A nanobody against a bacterial transcriptional regulator

The starting design is a nanobody that lies against the N-terminal helix of its target, a bacterial transcriptional regulator, using framework residues as well as all three CDRs. Its CDR3 also reaches a helical stretch near the target's C terminus. All structures and outcomes here are computed predictions, not measurements.

Target sequence: MKKCSEQSLTDLGTRVRRARLAKGYSQDDFAERCGLHRTYIGSIERGERNFTVLNLIKIAKALDTSVGDLFGDKTSSDQE

Starting design: QVQLVESGGGLVQAGGSLRLSCVVSGSTSSAIAYGWYRQAPGKQRELVAAIAKGGMTDYVDSVKGRFTISKDNAKKTVYLQMNSLKPEDTADYFCNLLLYSGGYRDVWGQGTQVTVSS

The predicted pose of the binder on its target:
Amino acid sequence: MKKCSEQSLTDLGTRVRRARLAKGYSQDDFAERCGLHRTYIGSIERGERNFTVLNLIKIAKALDTSVGDLFGDKTSSDQE
Amino acid sequence: QVQLVESGGGLVQAGGSLRLSCVVSGSTSSAIAYGWYRQAPGKQRELVAAIAKGGMTDYVDSVKGRFTISKDNAKKTVYLQMNSLKPEDTADYFCNLLLYSGGYRDVWGQGTQVTVSS
Repeated sequence: MKKCSEQSLTDLGTRVRRARLAKGYSQDDFAERCGLHRTYIGSIERGERNFTVLNLIKIAKALDTSVGDLFGDKTSSDQE
Repeated sequence: QVQLVESGGGLVQAGGSLRLSCVVSGSTSSAIAYGWYRQAPGKQRELVAAIAKGGMTDYVDSVKGRFTISKDNAKKTVYLQMNSLKPEDTADYFCNLLLYSGGYRDVWGQGTQVTVSS
């Protein structure tokens, strides 16, 4: 069985947060680029809110990546 | 292959300071961000601080003003300076590297224990 769904939301949220940081965006700037409210972005990054499919697409676009990339992961010690 | 080795943990009195180090070996050409996470017993692992490859930093609210993340590119080392430590900072601290090359990948260190006594 999967681990707690709260941990999965937290992991995805911190990936969004770190990817935003790598782009050099503040939360305000990122929210504007996504077309989403800043409080929504904040709650997503903290893992306090689940993504809708449409909002995940907006987030991925603002990060210049795909939804698949945001969810995907390889073994952390290996790059295959 | 990329490996991360943390050091600098230990026992410290409340109000004290510690500096954690994370030495990165292997290629960092795909690296986009470094991070420090922590995990207390029975709790979920949580982000503490992050630093982008370009230098921009971010902190969770509970550590703002007390912790500082930094990096030394020449030494391939990431630091977490922890000041004004509180018992609630007690946790295993993990270094993390986020890579992006056709997808996101996380690389984790083994962790270093920080125990803050009151």

Numbering is sequential along each chain and follows no antibody scheme. Target Arg18 sits at the centre, hydrogen-bonded to binder Tyr37 and Asn96 and resting against binder Leu98. Binder Asp106 forms salt bridges with target Arg15 and Arg18, as does binder Asp58 with target Arg17 and Arg20. CDR2 covers target Leu21, while binder Tyr100 and Tyr104 meet target Thr65 and Asp69. Each design is made from, and compared with, the best one so far, called the reference.

Design 1. A50K and Y59V in CDR2 are combined with D106T in CDR3. Binder Ala50 grazes target Arg18 and Leu21, the Tyr59 backbone hydrogen-bonds to target Arg17, and Asp106 pairs with target Arg15 and Arg18. The result is a far poorer predicted binder, with no reliable placement on the target. Removing an acid and adding a lysine beside arginines is probably unfavourable, though the three effects cannot be separated.

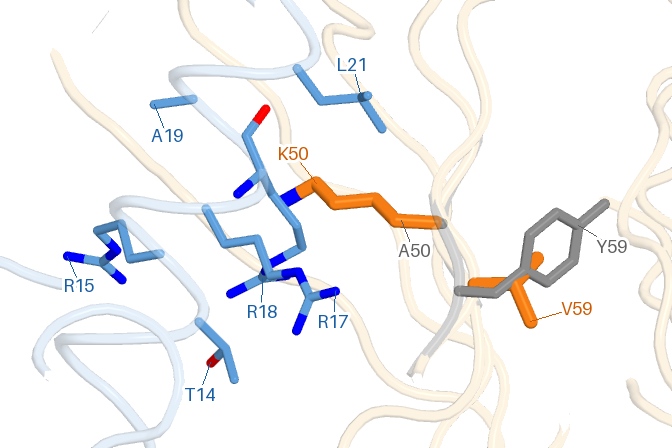
A50K and Y59V overlaid on the reference pose near target Arg17, Arg18 and Leu21, with old side chains gray, new ones orange and target residues blue. In every panel, a dashed line is a polar contact in that particular model; the text follows the consensus of the predictions, so the two can differ.

Design 2. A52S adds a hydroxyl to a CDR2 alanine that rests on target Leu21. Predicted binding is essentially unchanged, and the reference stays. Serine keeps the contact, and binder Tyr37 picks up target Thr14. Either small side chain seems to fit.

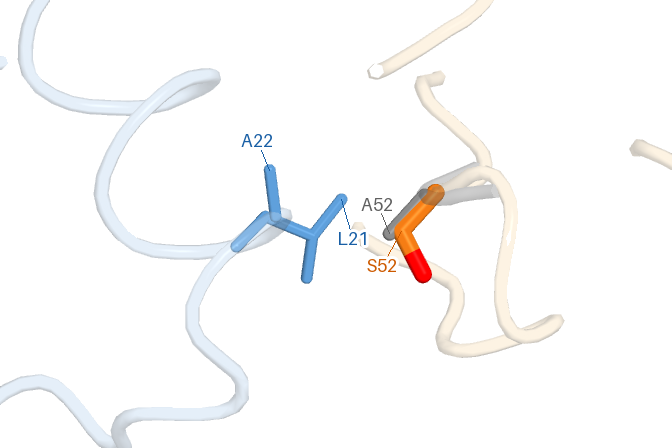
A52S beside target Leu21 and Ala22.

Design 3. D106F replaces the aspartate that bridges target Arg15 and Arg18 but also lies near the like charge of target Asp73. This is a much poorer predicted binder, and no dependable pose emerges. Phenylalanine cannot form salt bridges, whose value apparently outweighs any repulsion from Asp73.

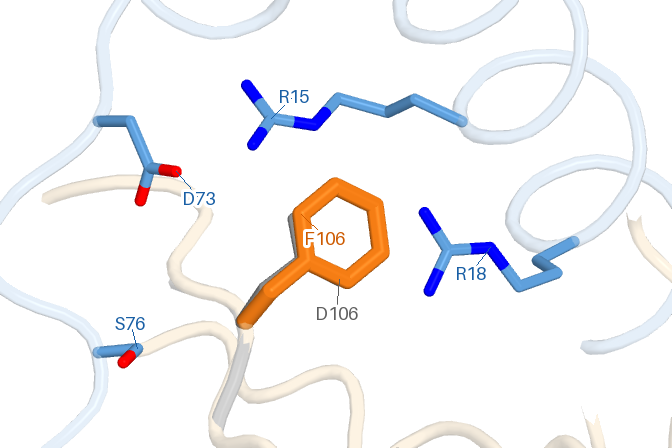
D106F overlaid on the reference pose among target Arg15, Arg18 and Asp73.

Design 4. K53R, T57I and R105S come together. In CDR2, Lys53 has no lasting contact and Thr57 only brushes target Leu21; in CDR3, Arg105 lies against target Lys74 and Gln79. The combination is a far poorer predicted binder and cannot be placed with confidence. Lost packing at position 105 could contribute, but no single substitution can be blamed.

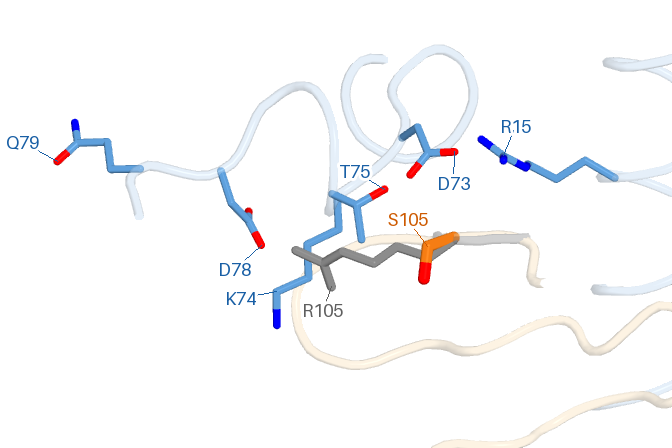
R105S near target Asp73, Lys74 and Gln79.

Design 5. I32W enlarges a CDR1 residue that sits against target Ala22. The design is a much poorer predicted binder, with an uncertain pose. An indole may simply need more room than this spot on the helix offers.

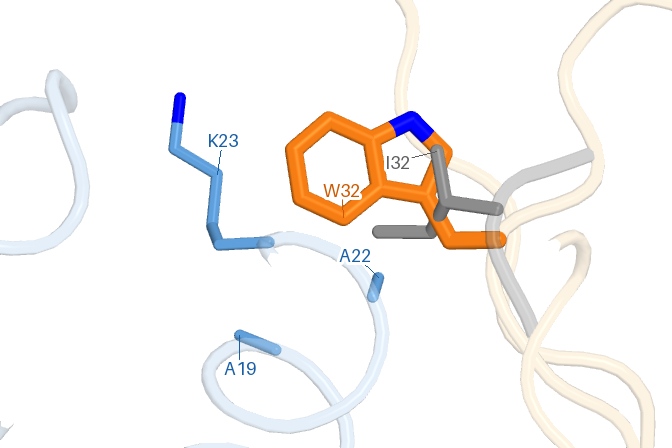
I32W beside target Ala19, Ala22 and Lys23.

Design 6. A33E puts an acid in CDR1, where alanine just reaches target Arg18. Despite the prospect of a salt bridge, it is a far poorer predicted binder, without a trustworthy pose. That arginine is already surrounded by binder side chains, so there may be little room to bury a carboxylate.

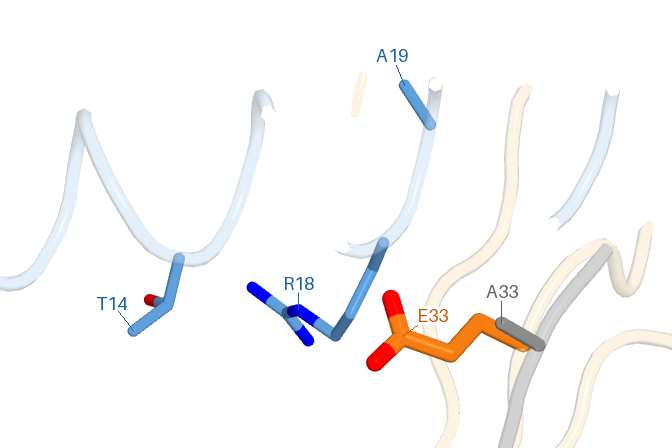
A33E overlaid on the reference pose near target Thr14, Arg18 and Ala19.

Design 7. Y104F removes the hydroxyl from the CDR3 tyrosine lying against target Arg15, Ala19, Thr65, Asp69 and Leu70. This small change gives a much poorer predicted binder, and its placement is unresolved. The partly polar site may suit a bare phenyl ring badly, but the tyrosine shows no hydrogen bond that would explain so large a loss.

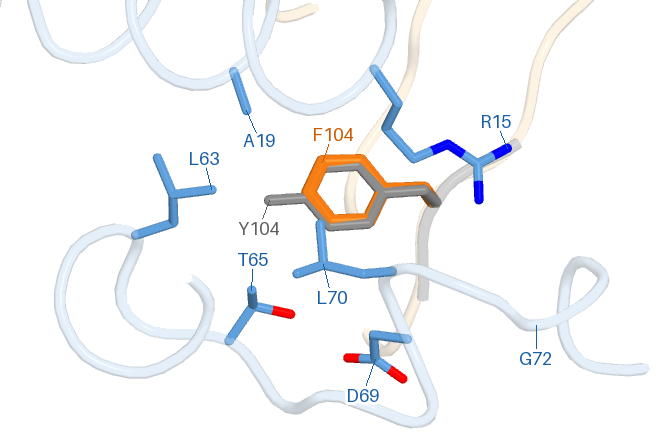
Y104F among target Arg15, Ala19, Thr65, Asp69 and Leu70.

Design 8. A33S changes the CDR1 alanine at the edge of target Arg18. It is a better predicted binder and becomes the reference. Binder Ser33 lies against Arg18 and hydrogen-bonds to it through both side chain and backbone. Binder Tyr37 and Leu47 gain contacts with target Thr14 and Arg18 respectively, while binder Asp58 loses its salt bridge to target Arg20. A small, neutral hydroxyl probably helps satisfy Arg18 without crowding it.

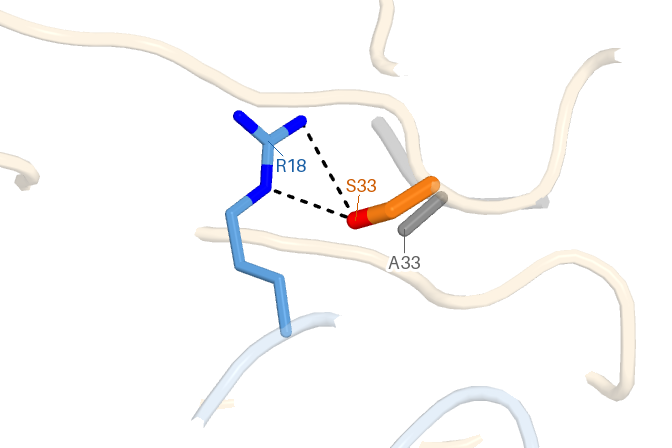
A33S beside target Arg18.

Design 9. S33D exchanges that serine, with its hydrogen bonds to target Arg18, for aspartate. The outcome is a far poorer predicted binder with no settled pose. Both acids have now fared badly here, which suggests that burying a charge is costly beside an arginine already paired with binder Asp106.

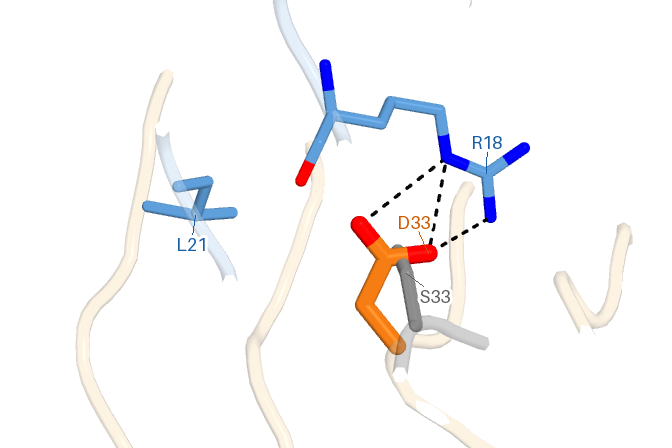
S33D near target Arg18 and Leu21.

Design 10. Y104R puts a long, charged side chain in place of the tyrosine spanning target Arg15, Ala19, Asp69 and Leu70. It is a much poorer predicted binder, and its contacts cannot be read reliably. Repulsion from target Arg15 may outweigh any attraction to Asp69.

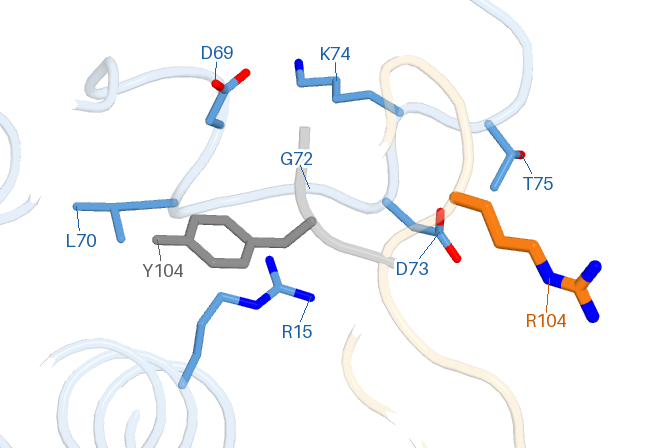
Y104R overlaid on the reference pose near target Arg15, Asp69, Leu70 and Asp73.

Design 11. Y104G removes the same side chain from between the target's two helical segments. This is a poorer predicted binder, so the tyrosine stays. The pose shifts, and glycine only skims target Asp69, Gly72 and Asp73. Binder Tyr100 loses its hydrogen bond to target Thr65, while binder Ile32, Ala50 and Leu98 gain contacts on the N-terminal helix. That resettling may be why glycine costs less than phenylalanine or arginine.

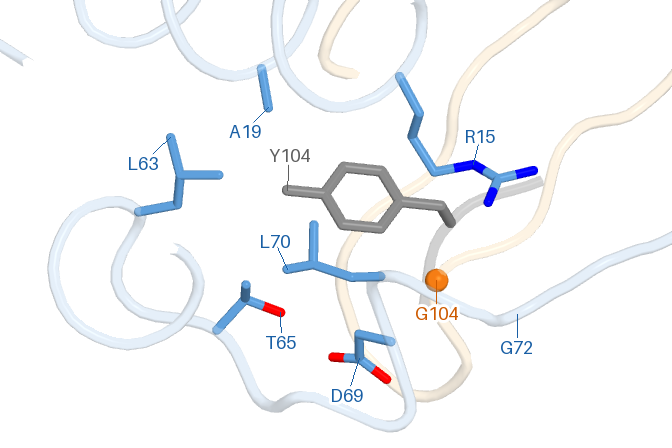
Y104G among target Arg15, Thr65, Asp69, Leu70 and Gly72.

Design 12. G102R replaces a CDR3 glycine in marginal contact with target Asp69 and Lys74. The design is a better predicted binder and takes over as the reference. The arginine itself only grazes Asp69, with no salt bridge. However, binder Tyr104 gains a backbone-to-backbone hydrogen bond with target Asp69, and binder Arg105 leaves target Thr75. The benefit may therefore be indirect, through the shape of the loop.

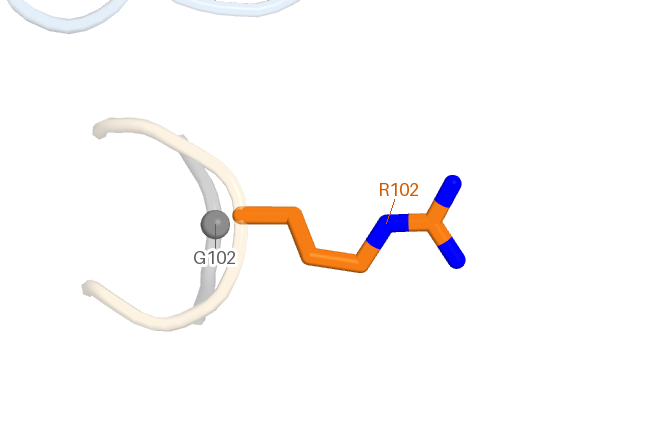
G102R, with no target residue near enough to be drawn.

Design 13. D58W replaces the CDR2 aspartate that pairs with target Arg17 and touches Leu21. It is a comparable predicted binder and is not carried forward. Tryptophan lies against both residues, binder Ala52 and Met56 gain contact with target Leu21, and binder Gln44 loses a hydrogen bond to target Thr10. Added packing seems to offset the lost polar contacts.

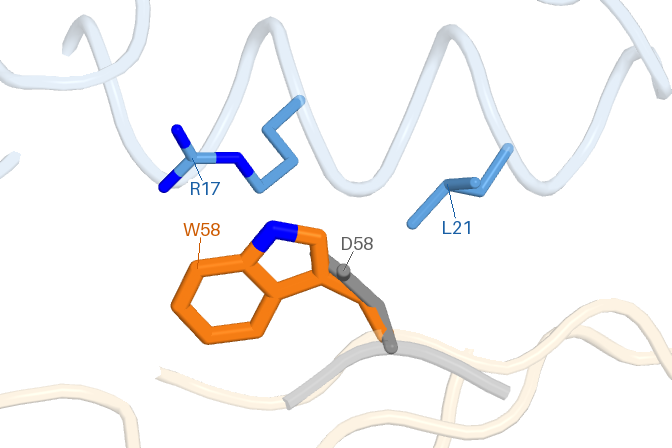
D58W beside target Arg17 and Leu21.

Design 14. K53R, now alone, alters a CDR2 lysine with no persistent target contact. Predicted binding is about the same, and the reference is kept. Arginine finds no partner either. This points to T57I, R105S or the combination as the trouble in design 4, although the reference has changed since then.

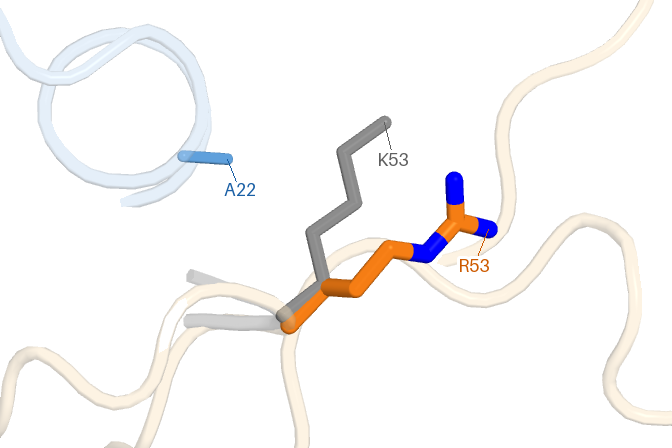
K53R near target Ala22.

Design 15. M56N, S101F and Y104M are made together. Binder Met56 touches target Gly24, Ser101 has no steady partner, and Tyr104 contacts target Arg15, Ala19 and Leu70 while bonding to the Asp69 backbone. This is a better predicted binder, and all three substitutions enter the reference. Asn56 hydrogen-bonds to the backbone of target Leu21, while Phe101 makes no lasting contact. Met104 keeps the contacts with target Arg15, Leu70 and Asp69, and its backbone gains hydrogen bonds to Arg15 and the Asp73 backbone. Binder Arg105 and Asp106 also gain contacts with Asp73, although binder Tyr100 leaves target Thr65 and binder Ile32 leaves target Ala22. A flexible methionine may let the CDR3 backbone settle closer, but the credit cannot be assigned to any one change.

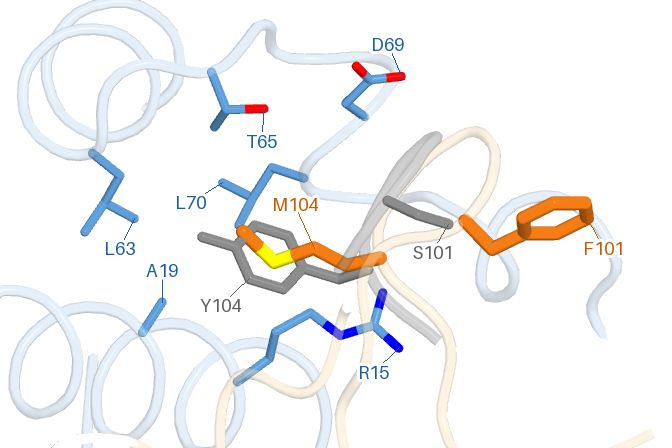
Y104M and S101F with target Arg15, Ala19, Thr65, Asp69 and Leu70.

Design 16. G103L adds a side chain to a CDR3 glycine that lightly touches target Asp69 and Gly72. The result is a poorer predicted binder and is set aside. Leucine rests on Gly72, and binder Tyr100 regains target Thr65. However, the hydrogen bonds from binder Asn56 to target Leu21 and from binder Met104 to target Arg15 disappear, as does the contact of binder Arg105 with target Asp73. Glycine probably permits a loop shape that leucine disturbs.

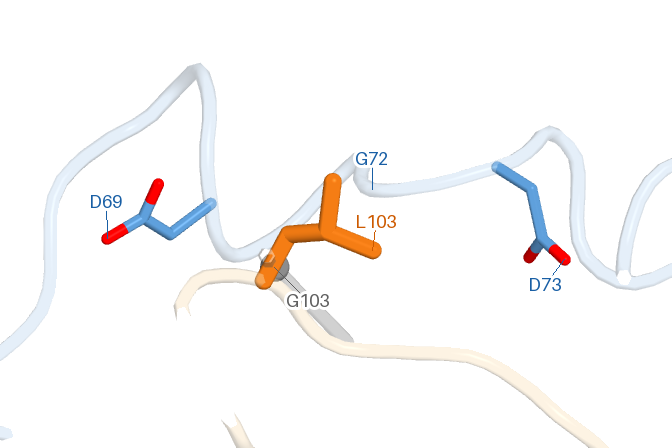
G103L near target Asp69, Gly72 and Asp73.

Design 17. G35L replaces a glycine at the end of CDR1 that is just within reach of target Arg18. It is a far poorer predicted binder, with no convincing pose. Leucine likely takes up space that the arginine needs.

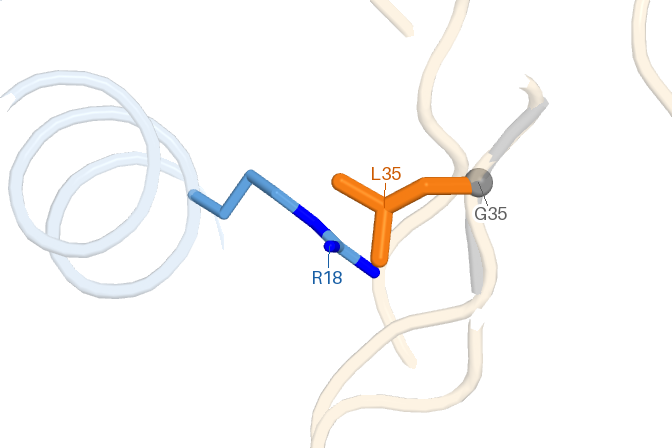
G35L overlaid on the reference pose beside target Arg18.

Design 18. M104I replaces the methionine that lies on target Arg15 and Leu70 and bonds through its backbone to Arg15, Asp69 and Asp73. This gives a much poorer predicted binder. Isoleucine keeps most of those contacts but loses the bond to Asp73. Binder Asp106 also loses its backbone bond to Asp73 and its salt bridge with target Arg18. Branching next to the backbone may distort the loop enough to displace that aspartate.

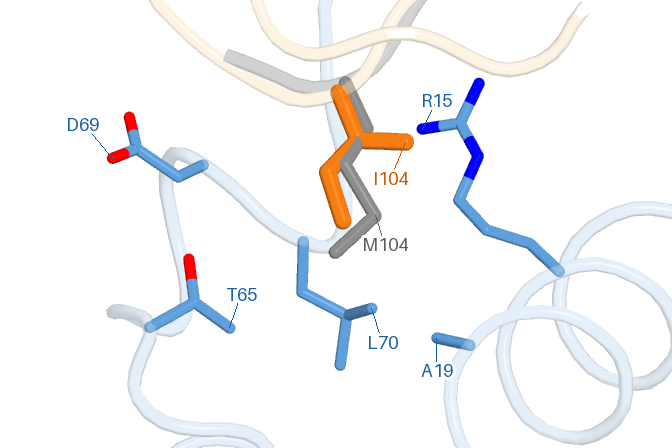
M104I among target Arg15, Ala19, Asp69 and Leu70.

The best design overall is design 15, a far better predicted binder than the start, with a confidently modelled interface. It carries A33S, M56N, S101F, G102R and Y104M.

Final sequence: QVQLVESGGGLVQAGGSLRLSCVVSGSTSSAISYGWYRQAPGKQRELVAAIAKGGNTDYVDSVKGRFTISKDNAKKTVYLQMNSLKPEDTADYFCNLLLYFRGMRDVWGQGTQVTVSS

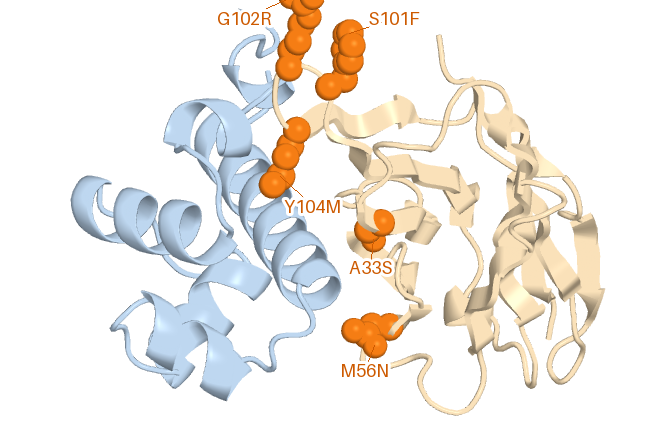
The final complex, with the target pale blue, the binder pale orange and the side chains that differ from the start as orange spheres.

The predictions favour a binder that closely surrounds the arginines of the target's N-terminal helix. Target Arg18 takes neutral hydrogen-bonding partners at binder Ser33, Tyr37 and Asn96, with hydrophobic support from Leu47 and Leu98. An acid is favoured at binder position 106, where aspartate ends up pairing with target Arg15, Arg18 and Lys74. Toward one end of the helix, binder Arg45 pairs with target Asp11. Toward the other, CDR2 is more tolerant around target Arg17 and Leu21, accepting alanine or serine at 52 and aspartate or tryptophan at 58, with Asn56 bonding to the target backbone.

Along target Asp69 to Asp73, the predictions favour a CDR3 that makes backbone hydrogen bonds, supported by binder Tyr100 on Asp69. The best arrangement has arginine at 102, glycine at 103 and unbranched methionine at 104, though methionine arrives only alongside other substitutions. The changes they disfavour in the binder are acids at 33, added bulk at 32, 35 or 103, loss of the acid at 106, and phenylalanine, arginine, glycine or isoleucine at 104.